Substitutions in a minibinder against an Agaricales WGR domain-containing protein

The target is a WGR domain-containing protein from Agaricales.

Target sequence: MSSTKRSTKSGPKSRYQIIKDGWGSRTNFQYSYGLKMTPEDIEEGNRILEAFEEQEKLEWEEANKNK

Starting binder: LSRILREAFRMFKRLLNRIQRRNARKKGLPKLSEEILRRFRRRLEAIAAGDPEVLEELEEDAEEIMKYVDPQTRHDLRMAFKILRHQVAA

Predicted starting complex, target first:
């Protein structure tokens, strides 16, 4: 009989967690990098967050490698 | 240049403008050296032009800059450097 097991940590930090840990809010994140809350600047912020998400993924993969 | 690298340069440009603005607010206090800020901008432009060897010197300038800025600005610089280092190494 195989047991159902939950995965451990689901992966690297989410975008929400990245923003909260680093800036507290999306608005603060935008202002730190000179972005407004317009749709175009939100899209630019999303591109920056994609780069941060990639870095979180790499760091999570390296941490998983130790175990 | 990749779009991600272009975003990193825009992030640095905006951060440097903020640093200069806050440095001007100090009114008569020892100021962050204008020479370090100008050198940082020149080296950033050199990386954008395809000369990644200056990245170590850029990081040294940033460490000096970080002594003169608030903790949030230090965090913002470090996060921008995370992107830049990855893009230059890739």
């Amino acid at each position: 009989m195989s047991s159902t097991k939950r995965s451990t940590k689901s992966g690297p930090k989410s975008r929400y967690q990245i923003i909260k840990d680093g800036w507290g809010s999306r608005t603060n994140f935008q202002y730190s990098y000179g972005l407004k809350m317009t749709p175009e600047d939100i899209e630019e912020g999303n591109r920056i967050l994609e780069a941060f998400e990639e870095q979180e993924k790499l760091e999570w993969e390296e941490a998983n490698k130790n175990k | 240049l990749s779009r991600i690298l272009r975003e990193a340069f825009r992030m640095f440009k905006r951060l440097l403008n903020r640093i200069q603005r806050r440095n001007a607010r100090k009114k008569g206090l020892p100021k962050l050296s204008e020479e370090i800020l100008r050198r940082f901008r020149r080296r950033l432009e050199a990386i954008a032009a395809g000369d990644p060897e200056v990245l170590e010197e850029l990081e040294e300038d940033a460490e000096e800059i970080m002594k003169y800025v608030d903790p949030q600005t230090r965090h913002d610089l470090r996060m921008a450097f995370k992107i830049l280092r990855h893009q230059v190494a890739a």

All structures here are computed, so every effect on binding is a prediction rather than a measurement.

1. Adding M11->K/M79->L to the binder should make binding much weaker. M11, in binder helix 1, rests against the target's Y33, I48 and F52, while M79, in helix 4, touches its W23 and F52. The mutant has no reliable modelled pose. Burying a charge among those hydrophobic residues is probably costly, though leucine may contribute too.

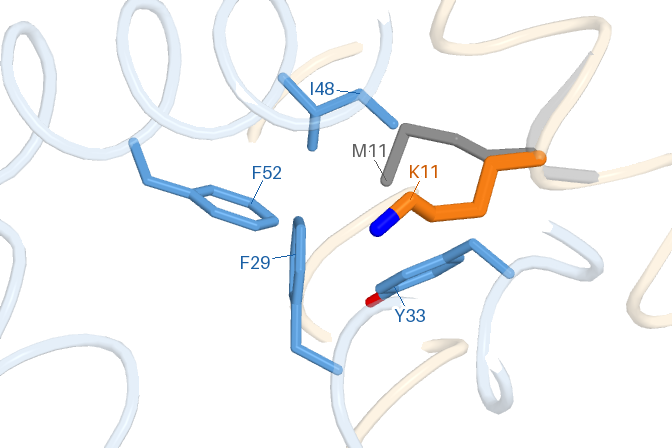
M11->K overlaid on the earlier pose near target Y33, I48 and F52, with the old side chain gray, the new one orange and target residues blue. Only one of the repeated predictions is pictured each time, with dashes for its possible hydrogen bonds; the description keeps to bonds found in a majority of the models.

2. For binding to the target, G28->T/A80->T is predicted to be beneficial. Binder loop position 28 makes no lasting contact either way. In helix 4, A80 only grazes the target's Y33, whereas threonine hydrogen-bonds to it. That bond may help, but other contacts rearrange too, and neither substitution is tested alone. This mutant becomes the running best.

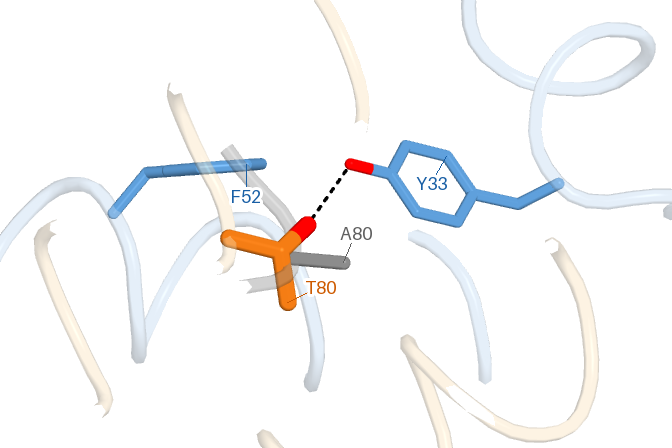
A80->T beside target Y33 and F52.

3. The mutant E7->T is classed as affinity-enhancing in the prediction. The binder's glutamate lies against the target's R47, I48 and A51, but also near its negatively charged E44. Threonine keeps the I48 contact and presumably relieves the repulsion. The binder's R14 also gains hydrogen bonds to the target backbone at Y33 and G34. We carry T7 forward.

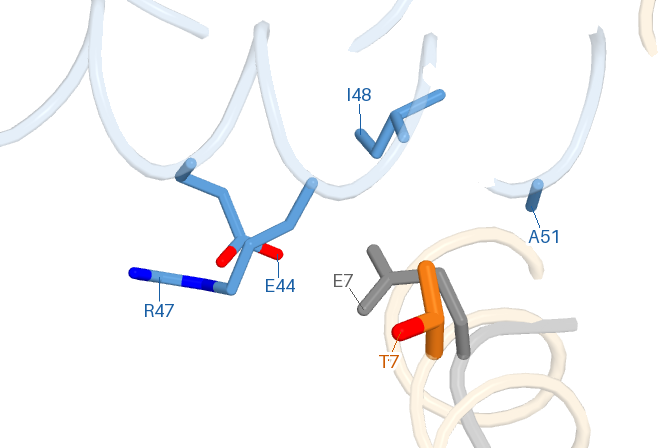
E7->T among target E44, R47, I48 and A51.

4. Adding I4->L/R10->K to the running best should weaken binding sharply. In helix 1, leucine retains isoleucine's contact with the target's A51 and reaches E54. Lysine, however, loses arginine's salt bridge to the target's E44. It keeps the charge but has a shorter reach, which may explain part of the loss.

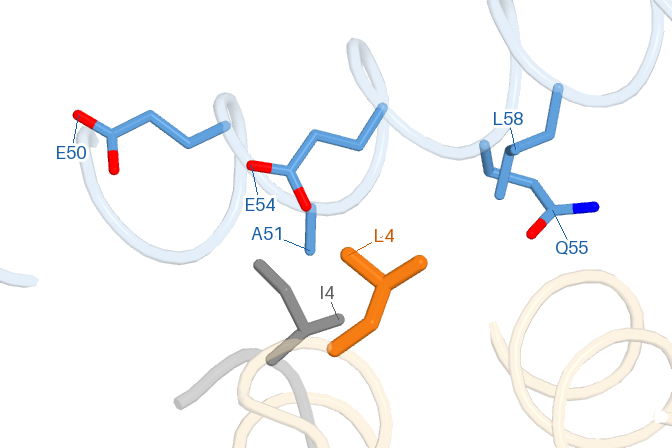
I4->L near target E50, A51 and E54.

5. For binding, R3->T/R10->K is expected to be harmful. The binder gives up its salt bridges from R3 to the target's E50 and from R10 to E44, while lysine remains near the target's positive R47. So the attractions go and a repulsion stays. The binder's R14 also loses its backbone hydrogen bonds to the target.

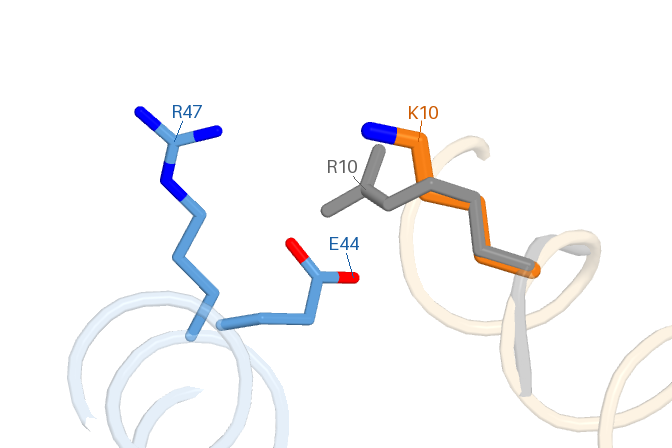
R10->K near target E44 and R47.

6. The prediction classes H75->F/M79->F as strongly affinity-reducing. In helix 4, F75 still touches the target's W23 and adds G22, and F79 still touches F52. The binder's R14 loses its bond to the target's G34, but these contacts hardly explain so large a drop. We keep the running best.

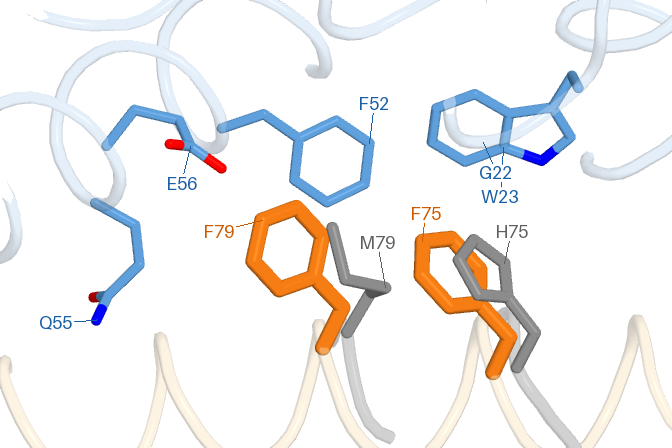
H75->F/M79->F near target G22, W23 and F52.

7. With I4->L/L15->A, binding should be much weaker. The binder's I4 normally meets the target's A51, and L15, farther along helix 1, covers Y33. No dependable pose emerges for the mutant. Alanine is probably too short to cover that ring, although I4->L also appears in mutant 4 and may share the blame.

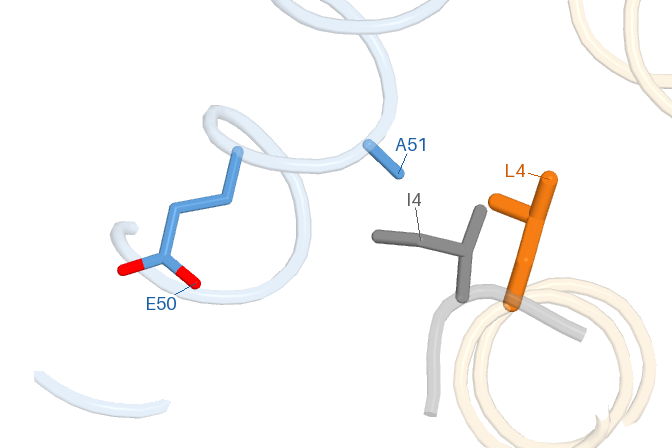
I4->L overlaid on the earlier pose near target E50 and A51.

8. For binding, H86->F is predicted to be inconsequential. Near the end of helix 4, histidine leans on the target's L58, and phenylalanine leans on Q55 instead. This looks like an even trade between rings, and the running best keeps H86.

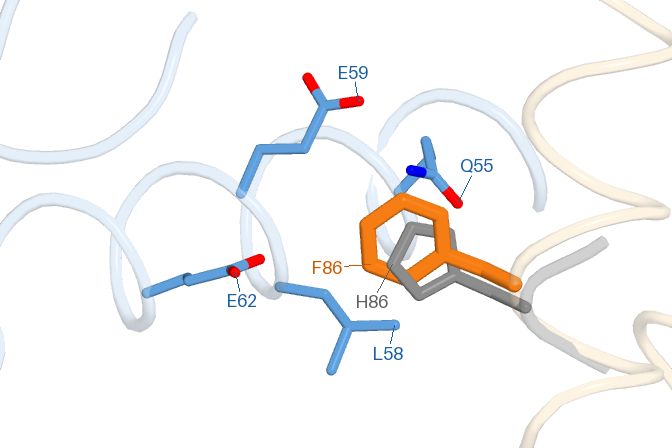
H86->F near target Q55 and L58.

9. The mutant R14->N falls in the affinity-reducing class, as modelled. From helix 1, arginine hydrogen-bonds to the target backbone at Y33 and G34 and lies against Y33 and L35. Asparagine holds on to Y33 alone, apparently too short to reach along the target's loop.

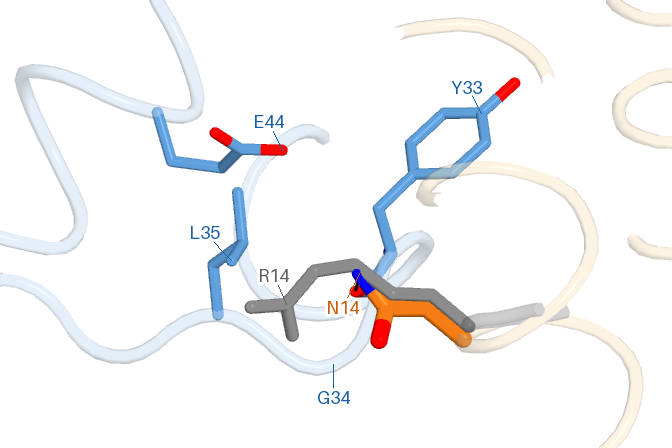
R14->N beside target Y33, G34 and L35.

10. Introducing I4->S/D76->I should make binding far weaker. Serine trades contact with the target's A51 for a hydrogen bond to E54. In helix 4, D76 hydrogen-bonds to the target's W23 and S32, which an isoleucine side chain cannot do, though it touches W23. Either mismatch could be responsible.

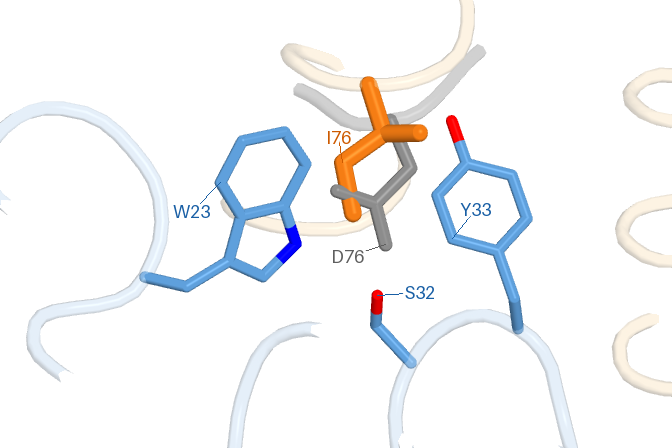
D76->I near target W23, S32 and Y33.

11. For binding, K82->Q is expected to make little difference. This helix 4 lysine touches the target's Q55 and forms a salt bridge with E59, while glutamine merely brushes them. The bridge seems dispensable, perhaps because water competes for it. With nothing gained, K82 stays.

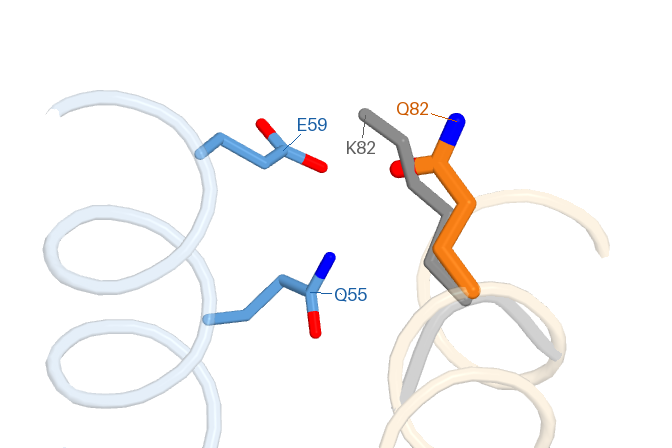
K82->Q near target Q55 and E59.

12. The computed class for I83->V is affinity-neutral. Valine, a methyl group smaller, loses the target's Q55 but still fits against A51 and F52. That hydrophobic contact is probably what matters at this helix 4 position. The running best retains I83.

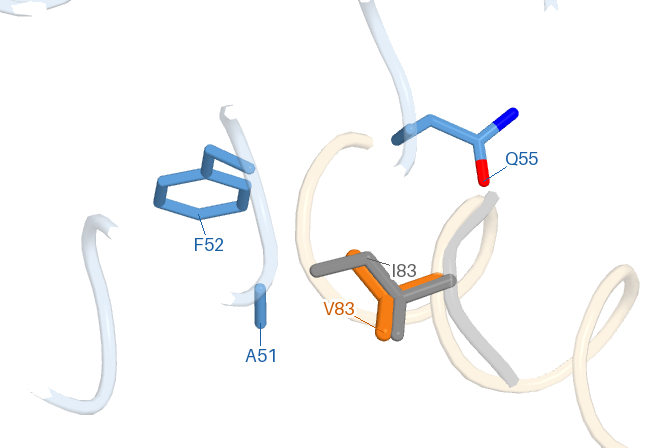
I83->V against target A51, F52 and Q55.

13. Adding L15->M should make binding weaker. The binder's leucine sits against the target's Y33, whereas methionine finds no stable contact. Hydrophobicity alone seems insufficient here, and leucine's branched shape may suit the ring better than a flexible chain does.

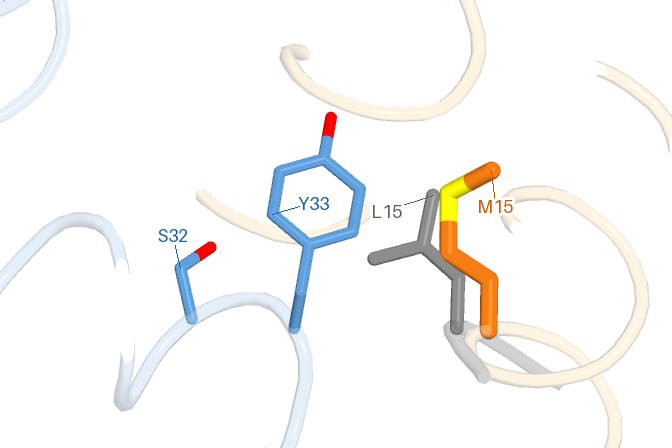
L15->M near target S32 and Y33.

14. For binding, I4->Y/T7->D is predicted to be very harmful. Tyrosine touches the target's A51 and E54. Aspartate exchanges threonine's contact with the target's I48 for a salt bridge to R47, and the binder's R3 now sits near that same positive charge. The new bridge does not rescue the mutant; an acid at 7 may again be unsuitable, or tyrosine too bulky.

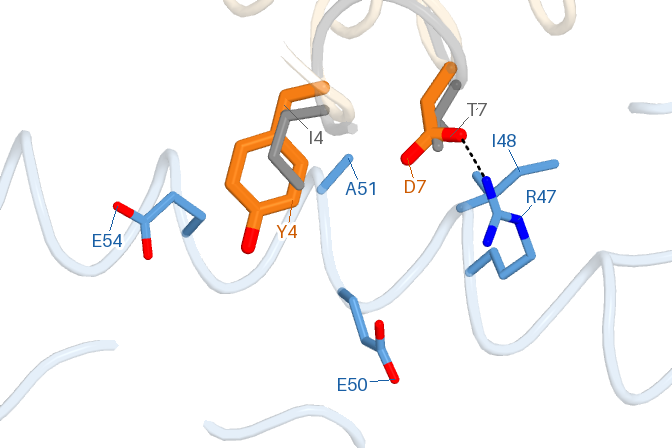
I4->Y/T7->D near target R47, I48, A51 and E54.

15. The mutant E56->D/D76->N is classed as affinity-enhancing by prediction. Binder position 56, in helix 3, has no persistent target contact before or after. N76 preserves the hydrogen bonds to the target's W23 and S32, adds one to the S32 backbone, and nestles against W23 and Y33. A neutral amide, which both donates and accepts hydrogen bonds, plausibly suits this aromatic setting, though its effect is not isolated. Both substitutions enter the running best.

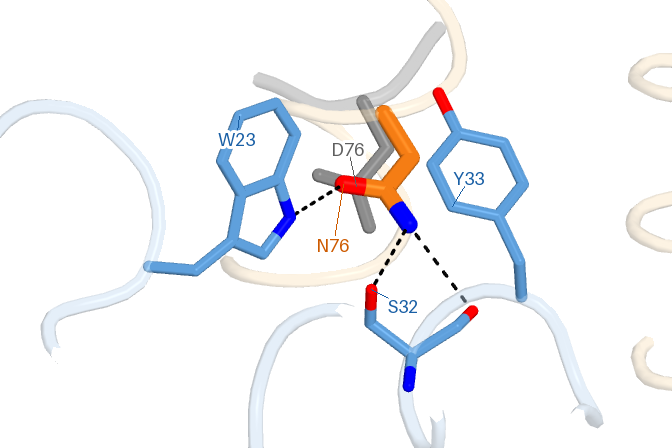
D76->N among target W23, S32 and Y33.

16. Adding R3->G/R18->F should weaken binding. The binder's R3 by now only skims the target's E50, and glycine makes no steady contact. R18, also in helix 1, hydrogen-bonds to the target backbone at Y31 and S32 and lies against S32 and Y33, whereas phenylalanine just grazes Y31. That lost grip is the likelier cause, although glycine can also destabilize a helix.

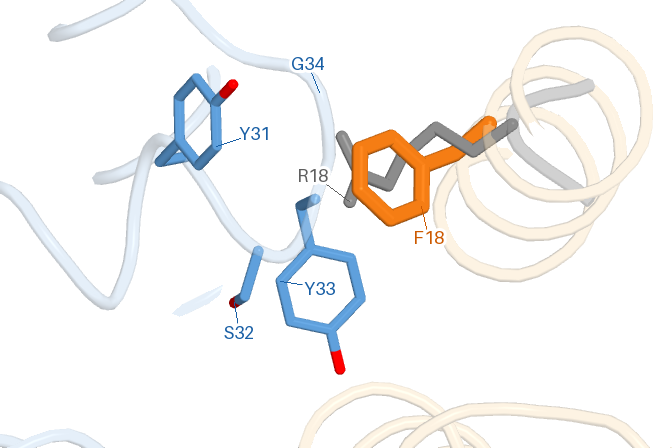
R18->F near target Y31, S32 and Y33.

17. For binding, R10->Y is expected to be harmful. Tyrosine hydrogen-bonds to the target's E44, touches I48 and removes the like-charge pairing with R47. Apparently none of this repays the lost salt bridge to E44, which the lysine mutants also lack.

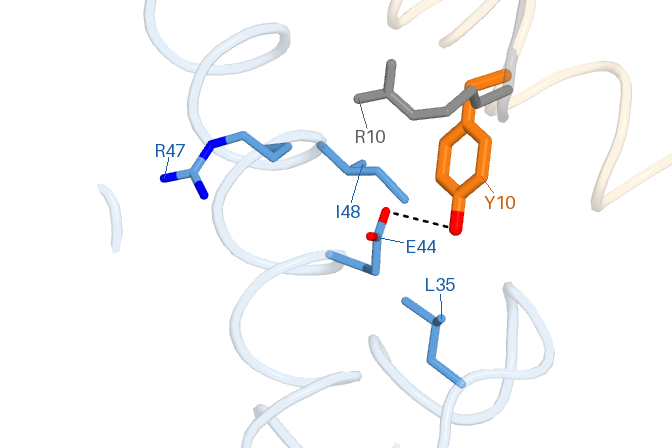
R10->Y near target E44, R47 and I48.

18. The prediction classes N76->Q/I83->L as strongly affinity-reducing. The longer glutamine abandons the hydrogen bonds to the target's W23 and S32 for one to the G22 backbone. Leucine keeps the target's F52 but loses A51 and Q55. The binder shifts its pose, suggesting that even conservative substitutions can disturb the fit of helix 4.

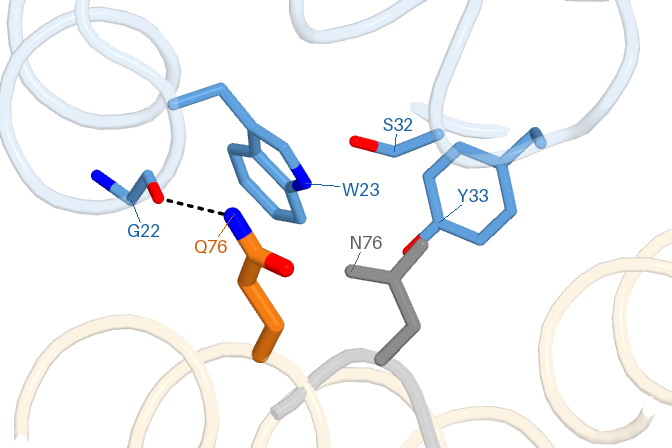
N76->Q near target G22, W23, S32 and Y33.

19. Adding R14->Y/I83->Q should make binding much weaker. The mutant removes the arginine that follows the target's Y33, G34 and L35, and puts a polar group where isoleucine meets A51 and F52. It cannot be placed reliably on the target, so we cannot say which contacts survive.

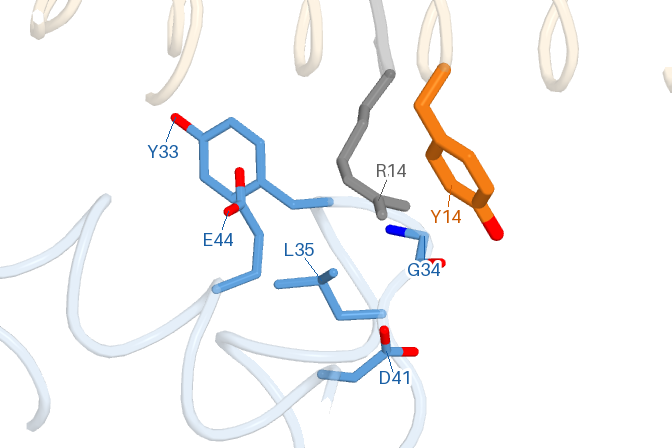
R14->Y overlaid on the earlier pose near target Y33, G34 and L35.

The best design overall is mutant 15, carrying E7->T/G28->T/E56->D/D76->N/A80->T. It is predicted to bind far better than the starting design, with a confidently modelled interface.

Final binder: LSRILRTAFRMFKRLLNRIQRRNARKKTLPKLSEEILRRFRRRLEAIAAGDPEVLDELEEDAEEIMKYVDPQTRHNLRMTFKILRHQVAA

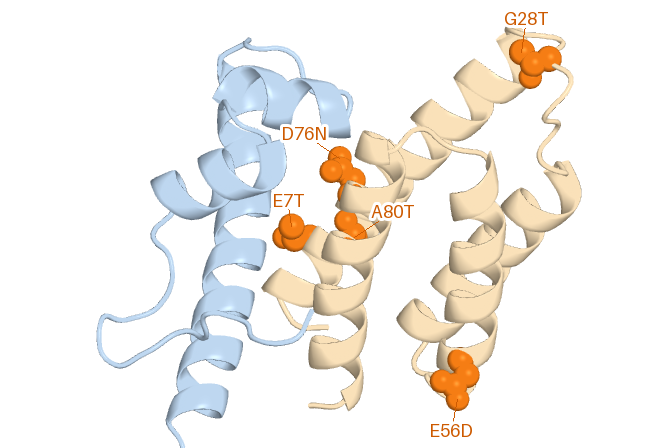
The whole final complex, with the target pale blue, the binder pale orange and side chains that differ from the start as orange spheres.

So what does this target want? The predictions favor hydrophobic side chains from binder helices 1 and 4 against its Y33, I48, A51 and F52: leucine at 15, isoleucine or valine at 83, and probably I4, M11 and M79, though these change only in paired substitutions. They favor arginine at binder positions 10, 14 and probably 18, reaching the target's E44 and its backbone from Y31 to G34.

They also favor compact, neutral polar residues in the binder: threonine at 7 against the target's I48 and, on paired evidence, asparagine at 76 for W23 and S32 and threonine at 80 for Y33. Binder positions 82 and 86 tolerate the replacements tried. The predictions argue against an acid at 7 and against replacing those arginines, and more tentatively against a charge at 11, phenylalanines at 75 and 79 together, or a longer or nonpolar side chain at 76.